The target was a SUKH-3 domain containing protein from Streptomycetaceae.

Target sequence: MKSPPPQEKLDEWLRANGWYPGRENADEAGRLIAIRVNNSKDQGFPLRPWDEVFRFVSSFVGLEFPVPLAPERKFRADPTFGYDGDAELIVELAENLGQRLFPVGWETSENGIVLLDETGRYFYLHHTGAYFLGKNESQALSSLMTGDQEDAEDYYA

Starting binder sequence: MPRRFGERSLRHLPIEEQVERLREAIAAGDNSVRVRVFADHLADELERAGLDPEAVEEFRRFLRQ

This is the structural model for those sequences.
Amino acid sequence: MKSPPPQEKLDEWLRANGWYPGRENADEAGRLIAIRVNNSKDQGFPLRPWDEVFRFVSSFVGLEFPVPLAPERKFRADPTFGYDGDAELIVELAENLGQRLFPVGWETSENGIVLLDETGRYFYLHHTGAYFLGKNESQALSSLMTGDQEDAEDYYA
Amino acid sequence: MPRRFGERSLRHLPIEEQVERLREAIAAGDNSVRVRVFADHLADELERAGLDPEAVEEFRRFLRQ
């Protein structure tokens, strides 16, 4: 009947890395998001954030979340990590999904971009393809913790 | 929208097959941002693993164009 639910392990992971309910840093989140907005404009593919982007980054910014079984892979809620040409790829994925996307984080070592869409779904852009992480924050963080993911094509509009 | 190069996940493929897929794209004249990003990251992965130095140099040469 009872086993450790995925939520309990997720909560332990978050707290072990400095997160707590109600955590926020609105000023830092706003600063980083503005940098990424300007960067996307400079690339020629402007991206525009919305309230949930701000809330997610504000909650997690400044922390680092190592994947337990592969700790060189670390999630950071920093929208400014990326690479040349990534805004074009993000817009292409957004067009396929029929939803706006905005970067909300980065996975070190793998160099993947974590993205949030307008319906609250999370995606992951990697050089090998685009992937789905979860339909909400908890599922997405669980996917980042375990390294599980599925192909984003199954969610194209 | 047409399917993009590597739209289905390639992550589960053996790295040797990822190398061959990238070679095919380059040989077909694909110089898109997606192919260049793949070349850059795969070359780094190969070098870090100590694998296929010929492919690493090939991809880095491609990127210098």

Every structure described here, and every gain, loss or lack of change in binding, was a computed estimate rather than a measurement.

The first mutant had asparagine in place of the binder's Arg3, lysine in place of Arg8 and isoleucine in place of Phe38. It was a poorer predicted binder than the starting design, which remained the template. In the binder's opening loop, Arg3 had formed a salt bridge with the target's Glu153, and Arg8 had paired with the target's Asp151, Glu153 and Asp154. Phe38, on helix 2, had rested against the target's His127. The mutant could not be placed on the target with confidence. Removing one charge, shortening another and losing an aromatic ring could each have contributed.

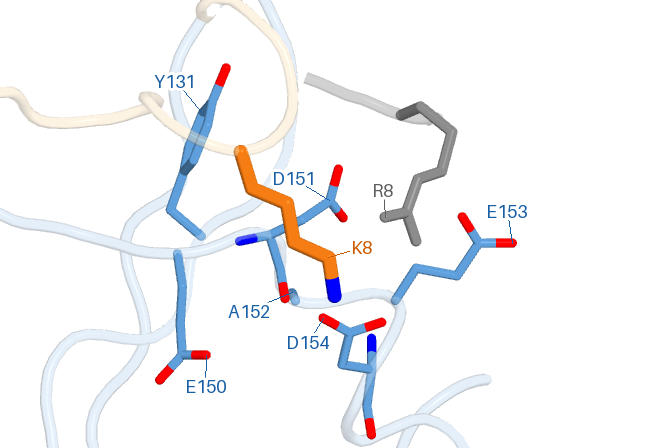
Lysine in place of Arg8, laid onto the earlier design's pose near the target's Asp151, Glu153 and Asp154, with the old side chain gray, the new one orange and target residues blue. Dashes in these pictures mark polar contacts in a single prediction; the description keeps to bonds found in a majority of the models.

Next came tryptophan in place of Phe62, on the binder's helix 3. This gave a better predicted binder and became the template. Neither ring made steady contact with the target, and Arg8 actually stopped packing against the target's Asp151, so the contacts did not explain the gain. The larger ring may have suited the binder's own fold.

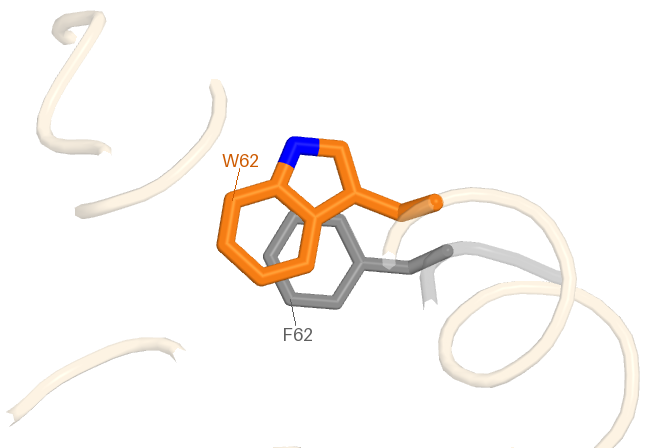
Tryptophan in place of Phe62, with no target residue close enough to be drawn.

Tyrosine in place of Arg11, valine in place of Phe38 and serine in place of Glu45 made a much poorer predicted binder. The loop residue Arg11 had lain along the target's His126, Thr128 and Tyr131, with a salt bridge to Glu110 and a hydrogen bond to Gln149, although it also sat near the like charge of Arg73. Phe38 had covered the target's His127 and Thr128, while Glu45, on helix 2, only grazed His127. No reliable binding arrangement emerged. Tyrosine cannot form a salt bridge and valine offers less surface than a ring, but the effects could not be separated.

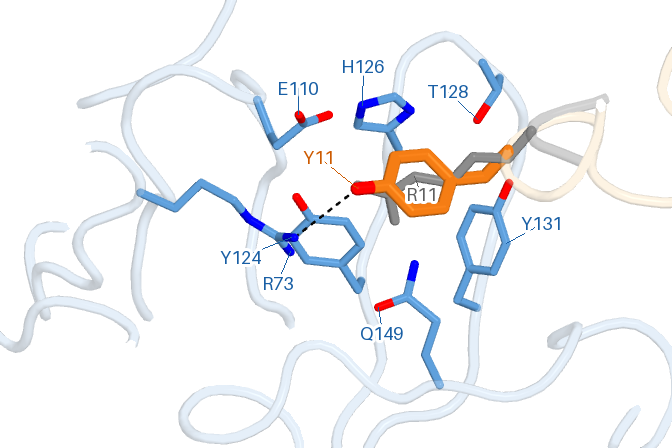
Tyrosine in place of Arg11, with the target's Arg73, Glu110, His126, Thr128, Tyr131 and Gln149.

With phenylalanine in place of His41, on helix 2, the mutant was about as good a predicted binder as the template, and it was not kept. The histidine had packed against the target's Tyr83 and His127, and the phenylalanine did the same while also reaching Asn111. Elsewhere, the binder's Arg11 gained a backbone hydrogen bond with the target's Tyr131, and Arg4 lost its salt bridge to the target's Glu92. This spot appeared to accept a nonpolar ring, with gains and losses perhaps cancelling.

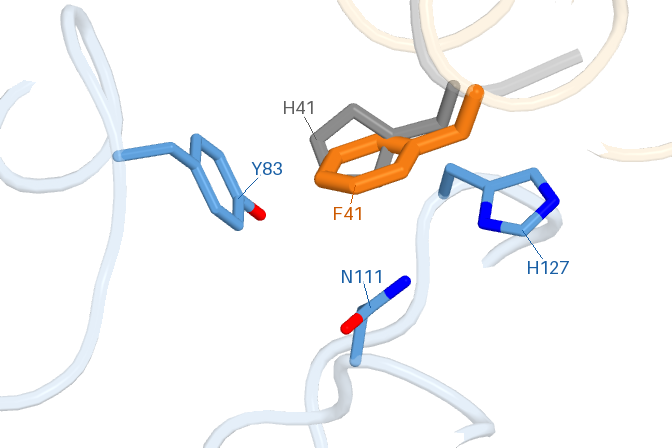
Phenylalanine in place of His41, with the target's Tyr83, Asn111 and His127.

Lysine in place of Gln18, on helix 1, produced a much poorer predicted binder. Both side chains merely brushed the target's Thr128, but the binder's His41 no longer packed against the target's Tyr83. That suggested an indirect shift in the interface, though the contacts hardly accounted for so large a drop.

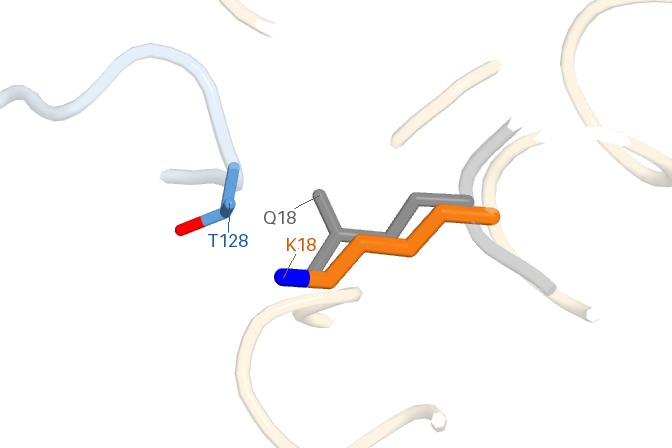
Lysine in place of Gln18, beside the target's Thr128.

Another mutant carried asparagine in place of Arg11 and serine in place of both Phe38 and Glu45. It was a far poorer predicted binder, and its position on the target was uncertain. Asparagine lacks the length and charge that had let Arg11 span the target's Glu110, Tyr131 and Gln149, and serine could scarcely cover the target's His127 and Thr128 as Phe38 had. These losses seemed likelier causes than the marginal contact of Glu45.

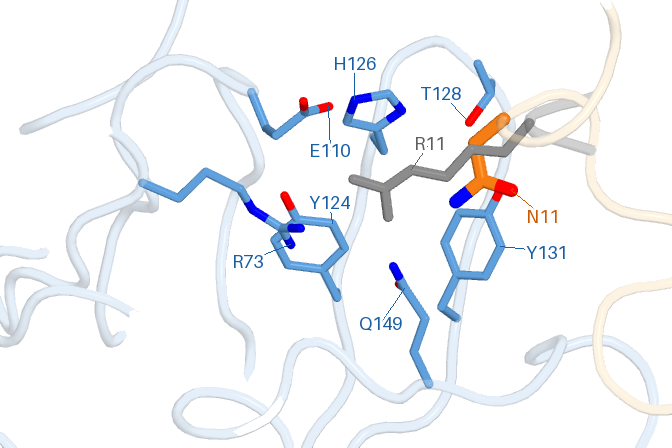
Asparagine in place of Arg11, with the target's Glu110, His126, Thr128, Tyr131 and Gln149.

Serine in place of Leu10, in the opening loop, resulted in a much poorer predicted binder. Leu10 had packed against the target's Thr128, and their backbones had shared a hydrogen bond. Serine has the same backbone groups, yet the mutant found no dependable placement. The leucine side chain therefore probably mattered, through its packing or by holding the loop in shape.

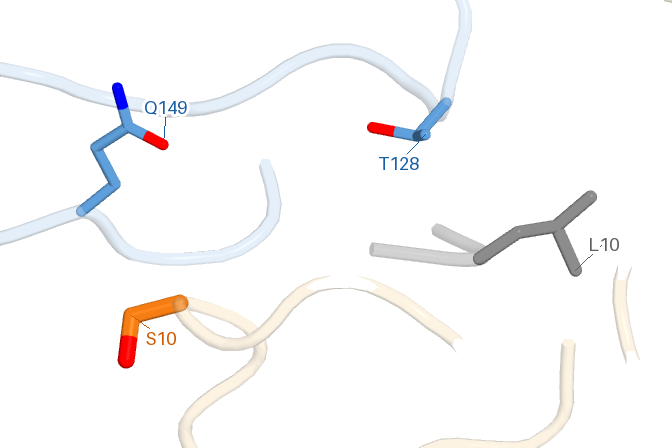
Serine in place of Leu10, laid onto the earlier design's pose near the target's Thr128 and Gln149.

Helix 2 then received lysine in place of Arg34, isoleucine in place of Phe38 and aspartate in place of Glu45. The result was a far poorer predicted binder, with no trustworthy model of the complex. Arg34 had lain against the target's Leu89 while forming a salt bridge with Glu92. Lysine keeps the charge but lacks arginine's broad, flat tip, and isoleucine is nonpolar but cannot present a ring to the target's His127. Aspartate shortened a side chain that had only just reached that histidine. No one substitution could be singled out.

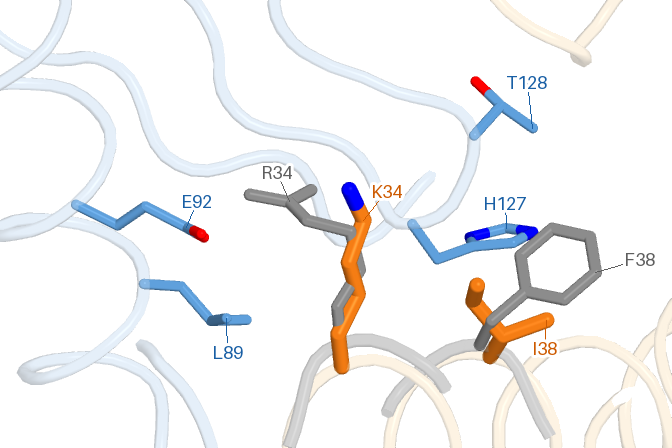
Lysine in place of Arg34 and isoleucine in place of Phe38, with the target's Leu89, Glu92, His127 and Thr128.

Asparagine in place of Phe38, with nothing else altered, gave a much poorer predicted binder that could not be positioned reliably. This isolated the ring that had covered the target's His127 and Thr128. A broad, nonpolar face seemed to be needed there, which also fitted the poorer mutants containing isoleucine, valine or serine at this position.

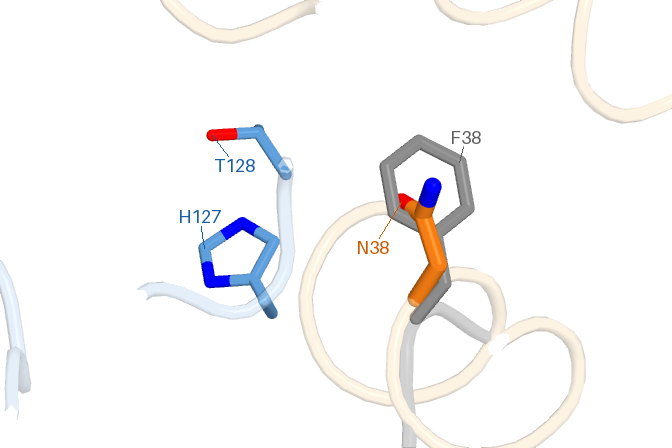
Asparagine in place of Phe38, with the target's His127 and Thr128.

Phenylalanine in place of Gly6, arginine in place of Val33 and tyrosine in place of His41 together yielded a far poorer predicted binder. Gly6, in the loop, had made no lasting target contact. Val33, on helix 2, had nestled against the target's Gly85, Glu88 and Leu89, and His41 against Tyr83 and His127. How the mutant sat was left unresolved. Arginine may have been too bulky for the valine's place despite the nearby acid, though a stiffer loop or the added hydroxyl could also have been responsible.

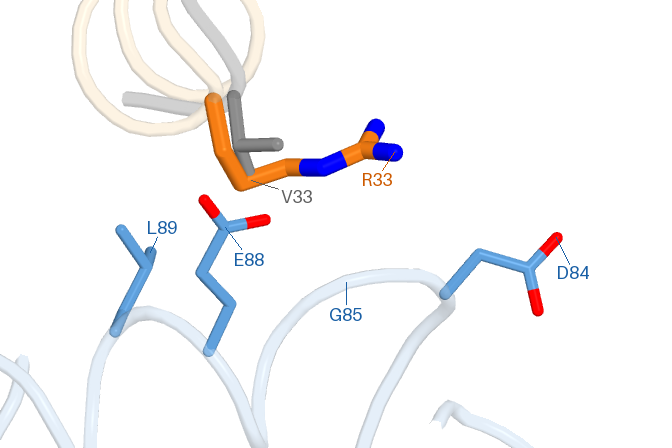
Arginine in place of Val33, with the target's Asp84, Gly85, Glu88 and Leu89.

Serine in place of Glu7 was then combined with phenylalanine in place of both His41 and Leu42. This mutant was a much better predicted binder and became the template. The loop's Glu7 had sat near the target's Glu153, and serine removed that pairing of like charges while barely making contact itself. Phe41 again added the target's Asn111 to Tyr83 and His127, whereas Phe42, like the leucine, only skimmed His127.

The binder's Glu45 now packed against the target's His127 but approached the like charge of Glu110. Arg11 lost both its salt bridge to Glu110 and its unfavorable closeness to the target's Arg73. Since Phe41 alone had made little difference, the gain presumably required at least one of the other substitutions, perhaps through relief of repulsion or better packing within the binder.

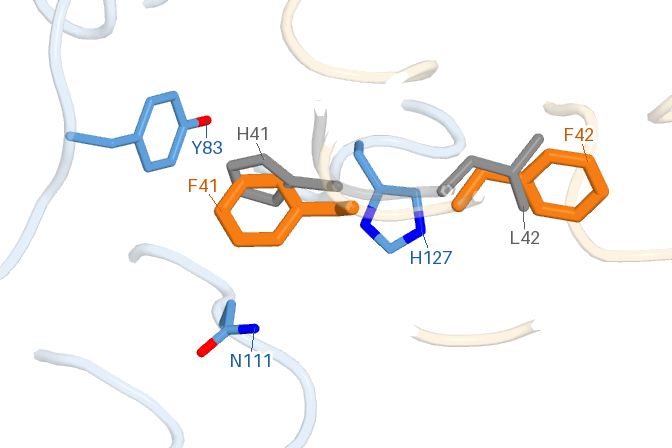
Phenylalanine in place of His41 and Leu42, with the target's Tyr83, Asn111 and His127.

A mutant with tyrosine in place of Leu10, serine in place of Arg11 and tyrosine in place of Phe41 was a much poorer predicted binder. It had no convincing placement to compare with the template, where Leu10 made its backbone bond to the target's Thr128, Arg11 hydrogen-bonded to His126 and Gln149, and Phe41 met Tyr83, Asn111 and His127. Reshaping neighboring loop residues may have unsettled the loop's hold, although the change on helix 2 could have shared the blame.

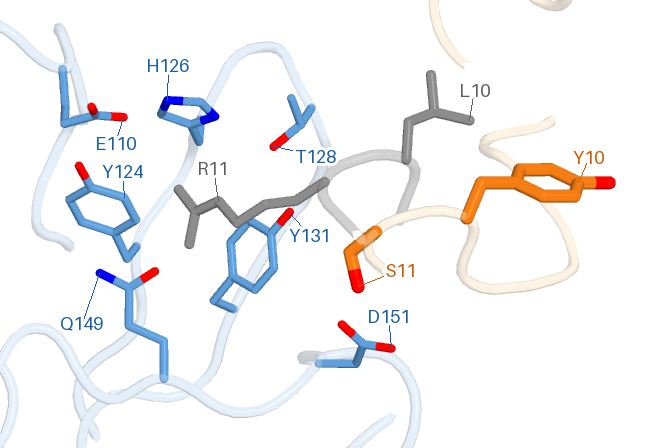
Serine in place of Arg11 and tyrosine in place of Leu10, laid onto the earlier design's pose near the target's His126, Thr128, Tyr131 and Gln149.

Serine in place of Pro14, proline in place of Ile15 and lysine in place of Gln18 made a better predicted binder, which became the template. Positions 14 and 15, where the loop entered helix 1, had no steady target contact before or after, and Lys18 only brushed the target's Thr128. However, Leu10 regained its packing against Thr128, while Glu45 left the vicinity of the target's Glu110 and stopped packing against His127. Serine followed by proline often starts a helix well, which may have helped position the loop. Lys18 alone had been strongly unfavorable in an earlier template, so its effect apparently depended on its surroundings.

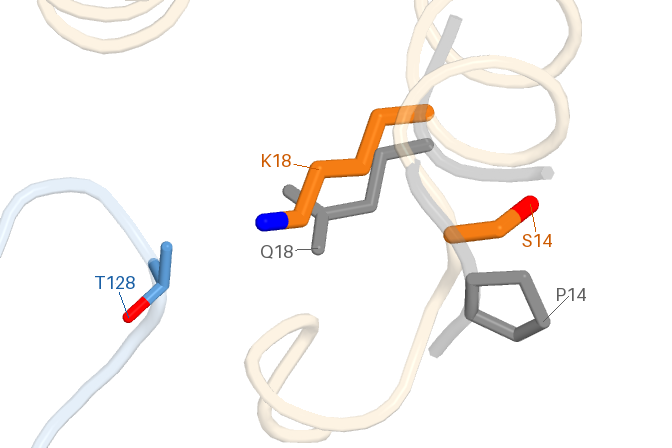
Lysine in place of Gln18 and serine in place of Pro14, with the target's Thr128.

Lysine in place of Ser7, tyrosine in place of Phe42 and aspartate in place of Glu45 led to a poorer predicted binder. Position 7 traded a faint contact with the target's Glu153 for faint ones with Asn96 and Tyr156. Tyr42 still only grazed the target's His127, and Asp45 kept the hydrogen bond that Glu45 made to it in this template. Farther along the interface, the binder's Val33 lost the target's Glu88, and Val37 lost Leu89, suggesting that helix 2 sat less snugly.

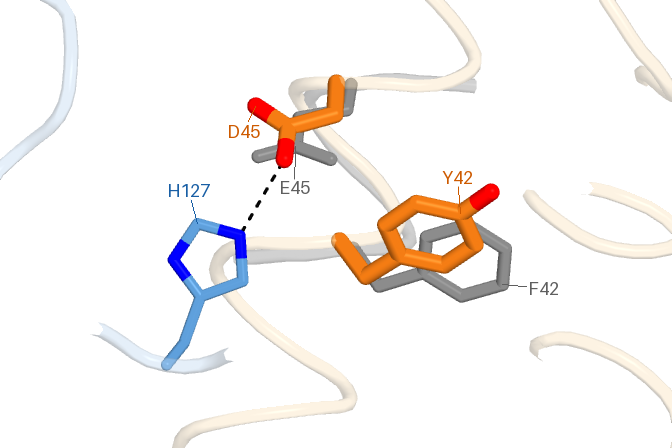
Aspartate in place of Glu45 and tyrosine in place of Phe42, with the target's His127.

Tyrosine in place of Phe41, on its own, also gave a poorer predicted binder. The ring still met the target's Tyr83, Asn111 and His127, but Val33 again lost Glu88 and Val37 lost Leu89. The extra hydroxyl may have nudged the helix aside, consistent with both earlier mutants that carried Tyr41.

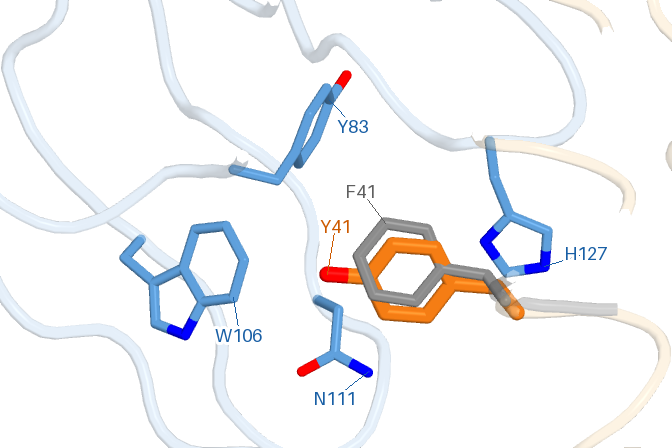
Tyrosine in place of Phe41, with the target's Tyr83, Trp106, Asn111 and His127.

With aspartate in place of Arg8, serine in place of Val37 and threonine in place of Glu45, the mutant was a far poorer predicted binder and could not be placed with any assurance. Arg8 had only skimmed the target's Thr128 and Glu153, but aspartate brought negative charge toward an acidic patch. Serine reduced the nonpolar surface that Val37 had offered the target's Tyr83 and Leu89, and threonine may have been too short for Glu45's hydrogen bond to His127. Any of these could have contributed.

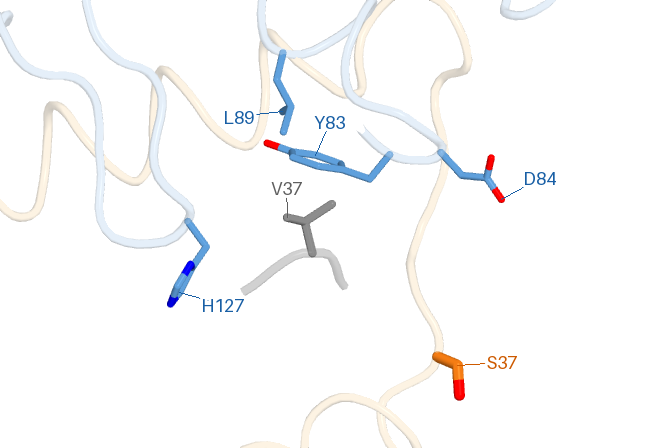
Serine in place of Val37, laid onto the earlier design's pose near the target's Tyr83, Leu89 and His127.

Phenylalanine in place of Arg8, serine in place of Arg11 and leucine in place of Glu57 produced a much poorer predicted binder. Phe8 made only glancing contact with the target's Thr128, Gly129 and Glu153, and position 57, on helix 3, had no steady contact in either form. Ser11 barely reached the target's Tyr131, where Arg11 had packed, and Val33 lost the target's Glu88. The lost packing and the removal of positive charge near an acidic surface were plausible causes, though neither was tested alone.

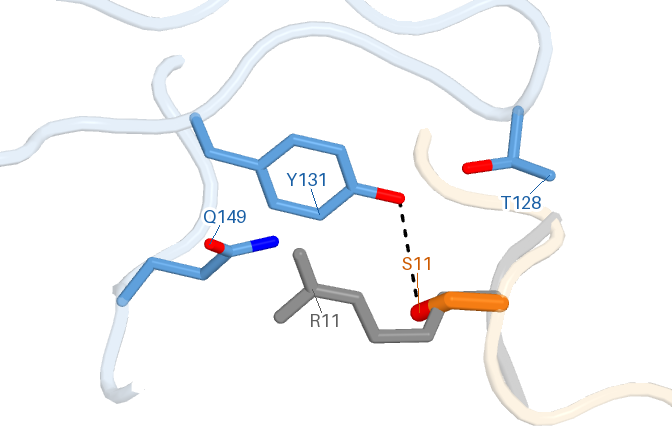
Serine in place of Arg11, with the target's Thr128, Tyr131 and Gln149.

The best design overall was thus the template carrying Ser7, Ser14, Pro15, Lys18, Phe41, Phe42 and Trp62. It was a much better predicted binder than the starting design, and its interface was modelled with confidence.

Final binder sequence: MPRRFGSRSLRHLSPEEKVERLREAIAAGDNSVRVRVFADFFADELERAGLDPEAVEEFRRWLRQ

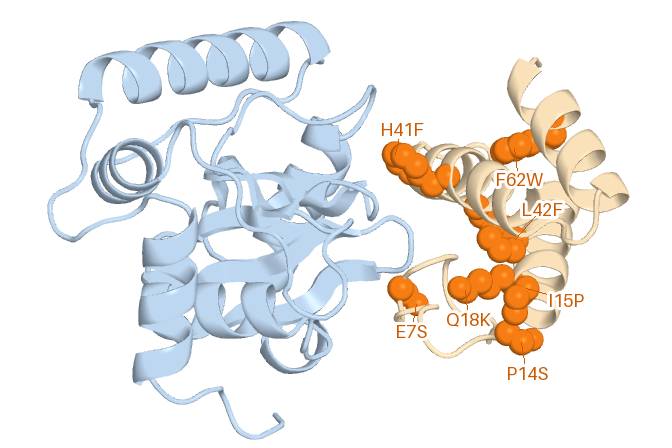
The whole final complex, with the target pale blue, the binder pale orange and the side chains that differ from the start as orange spheres.

Taken together, the predictions favored a binder that held this target with its opening loop and helix 2. In the loop, Ser9 hydrogen-bonded to the target's Tyr131, and the long side chain of Arg11 packed against it. Leu10 supplied nonpolar packing and a backbone bond at the target's Thr128. Arg4 in the loop and Arg34 on helix 2 provided positive partners for the target's Glu92.

Along that helix, the predictions favored compact, nonpolar valines at 33 and 37 against the target's surface around Tyr83, Gly85 and Leu89. They favored phenylalanine at 38 against His127, a ring without a hydroxyl at 41 among Tyr83, Asn111 and His127, and a hydrogen-bonding partner for His127 at 45. Substitutions with little or no target contact also mattered, possibly by shaping the binder. The clearest things to avoid were small polar residues at 10 and 38 and tyrosine at 41. Less certainly, because they changed only alongside other substitutions, the predictions disfavored replacing Arg11, adding bulk at 33 and placing acidic side chains near the target's Glu153.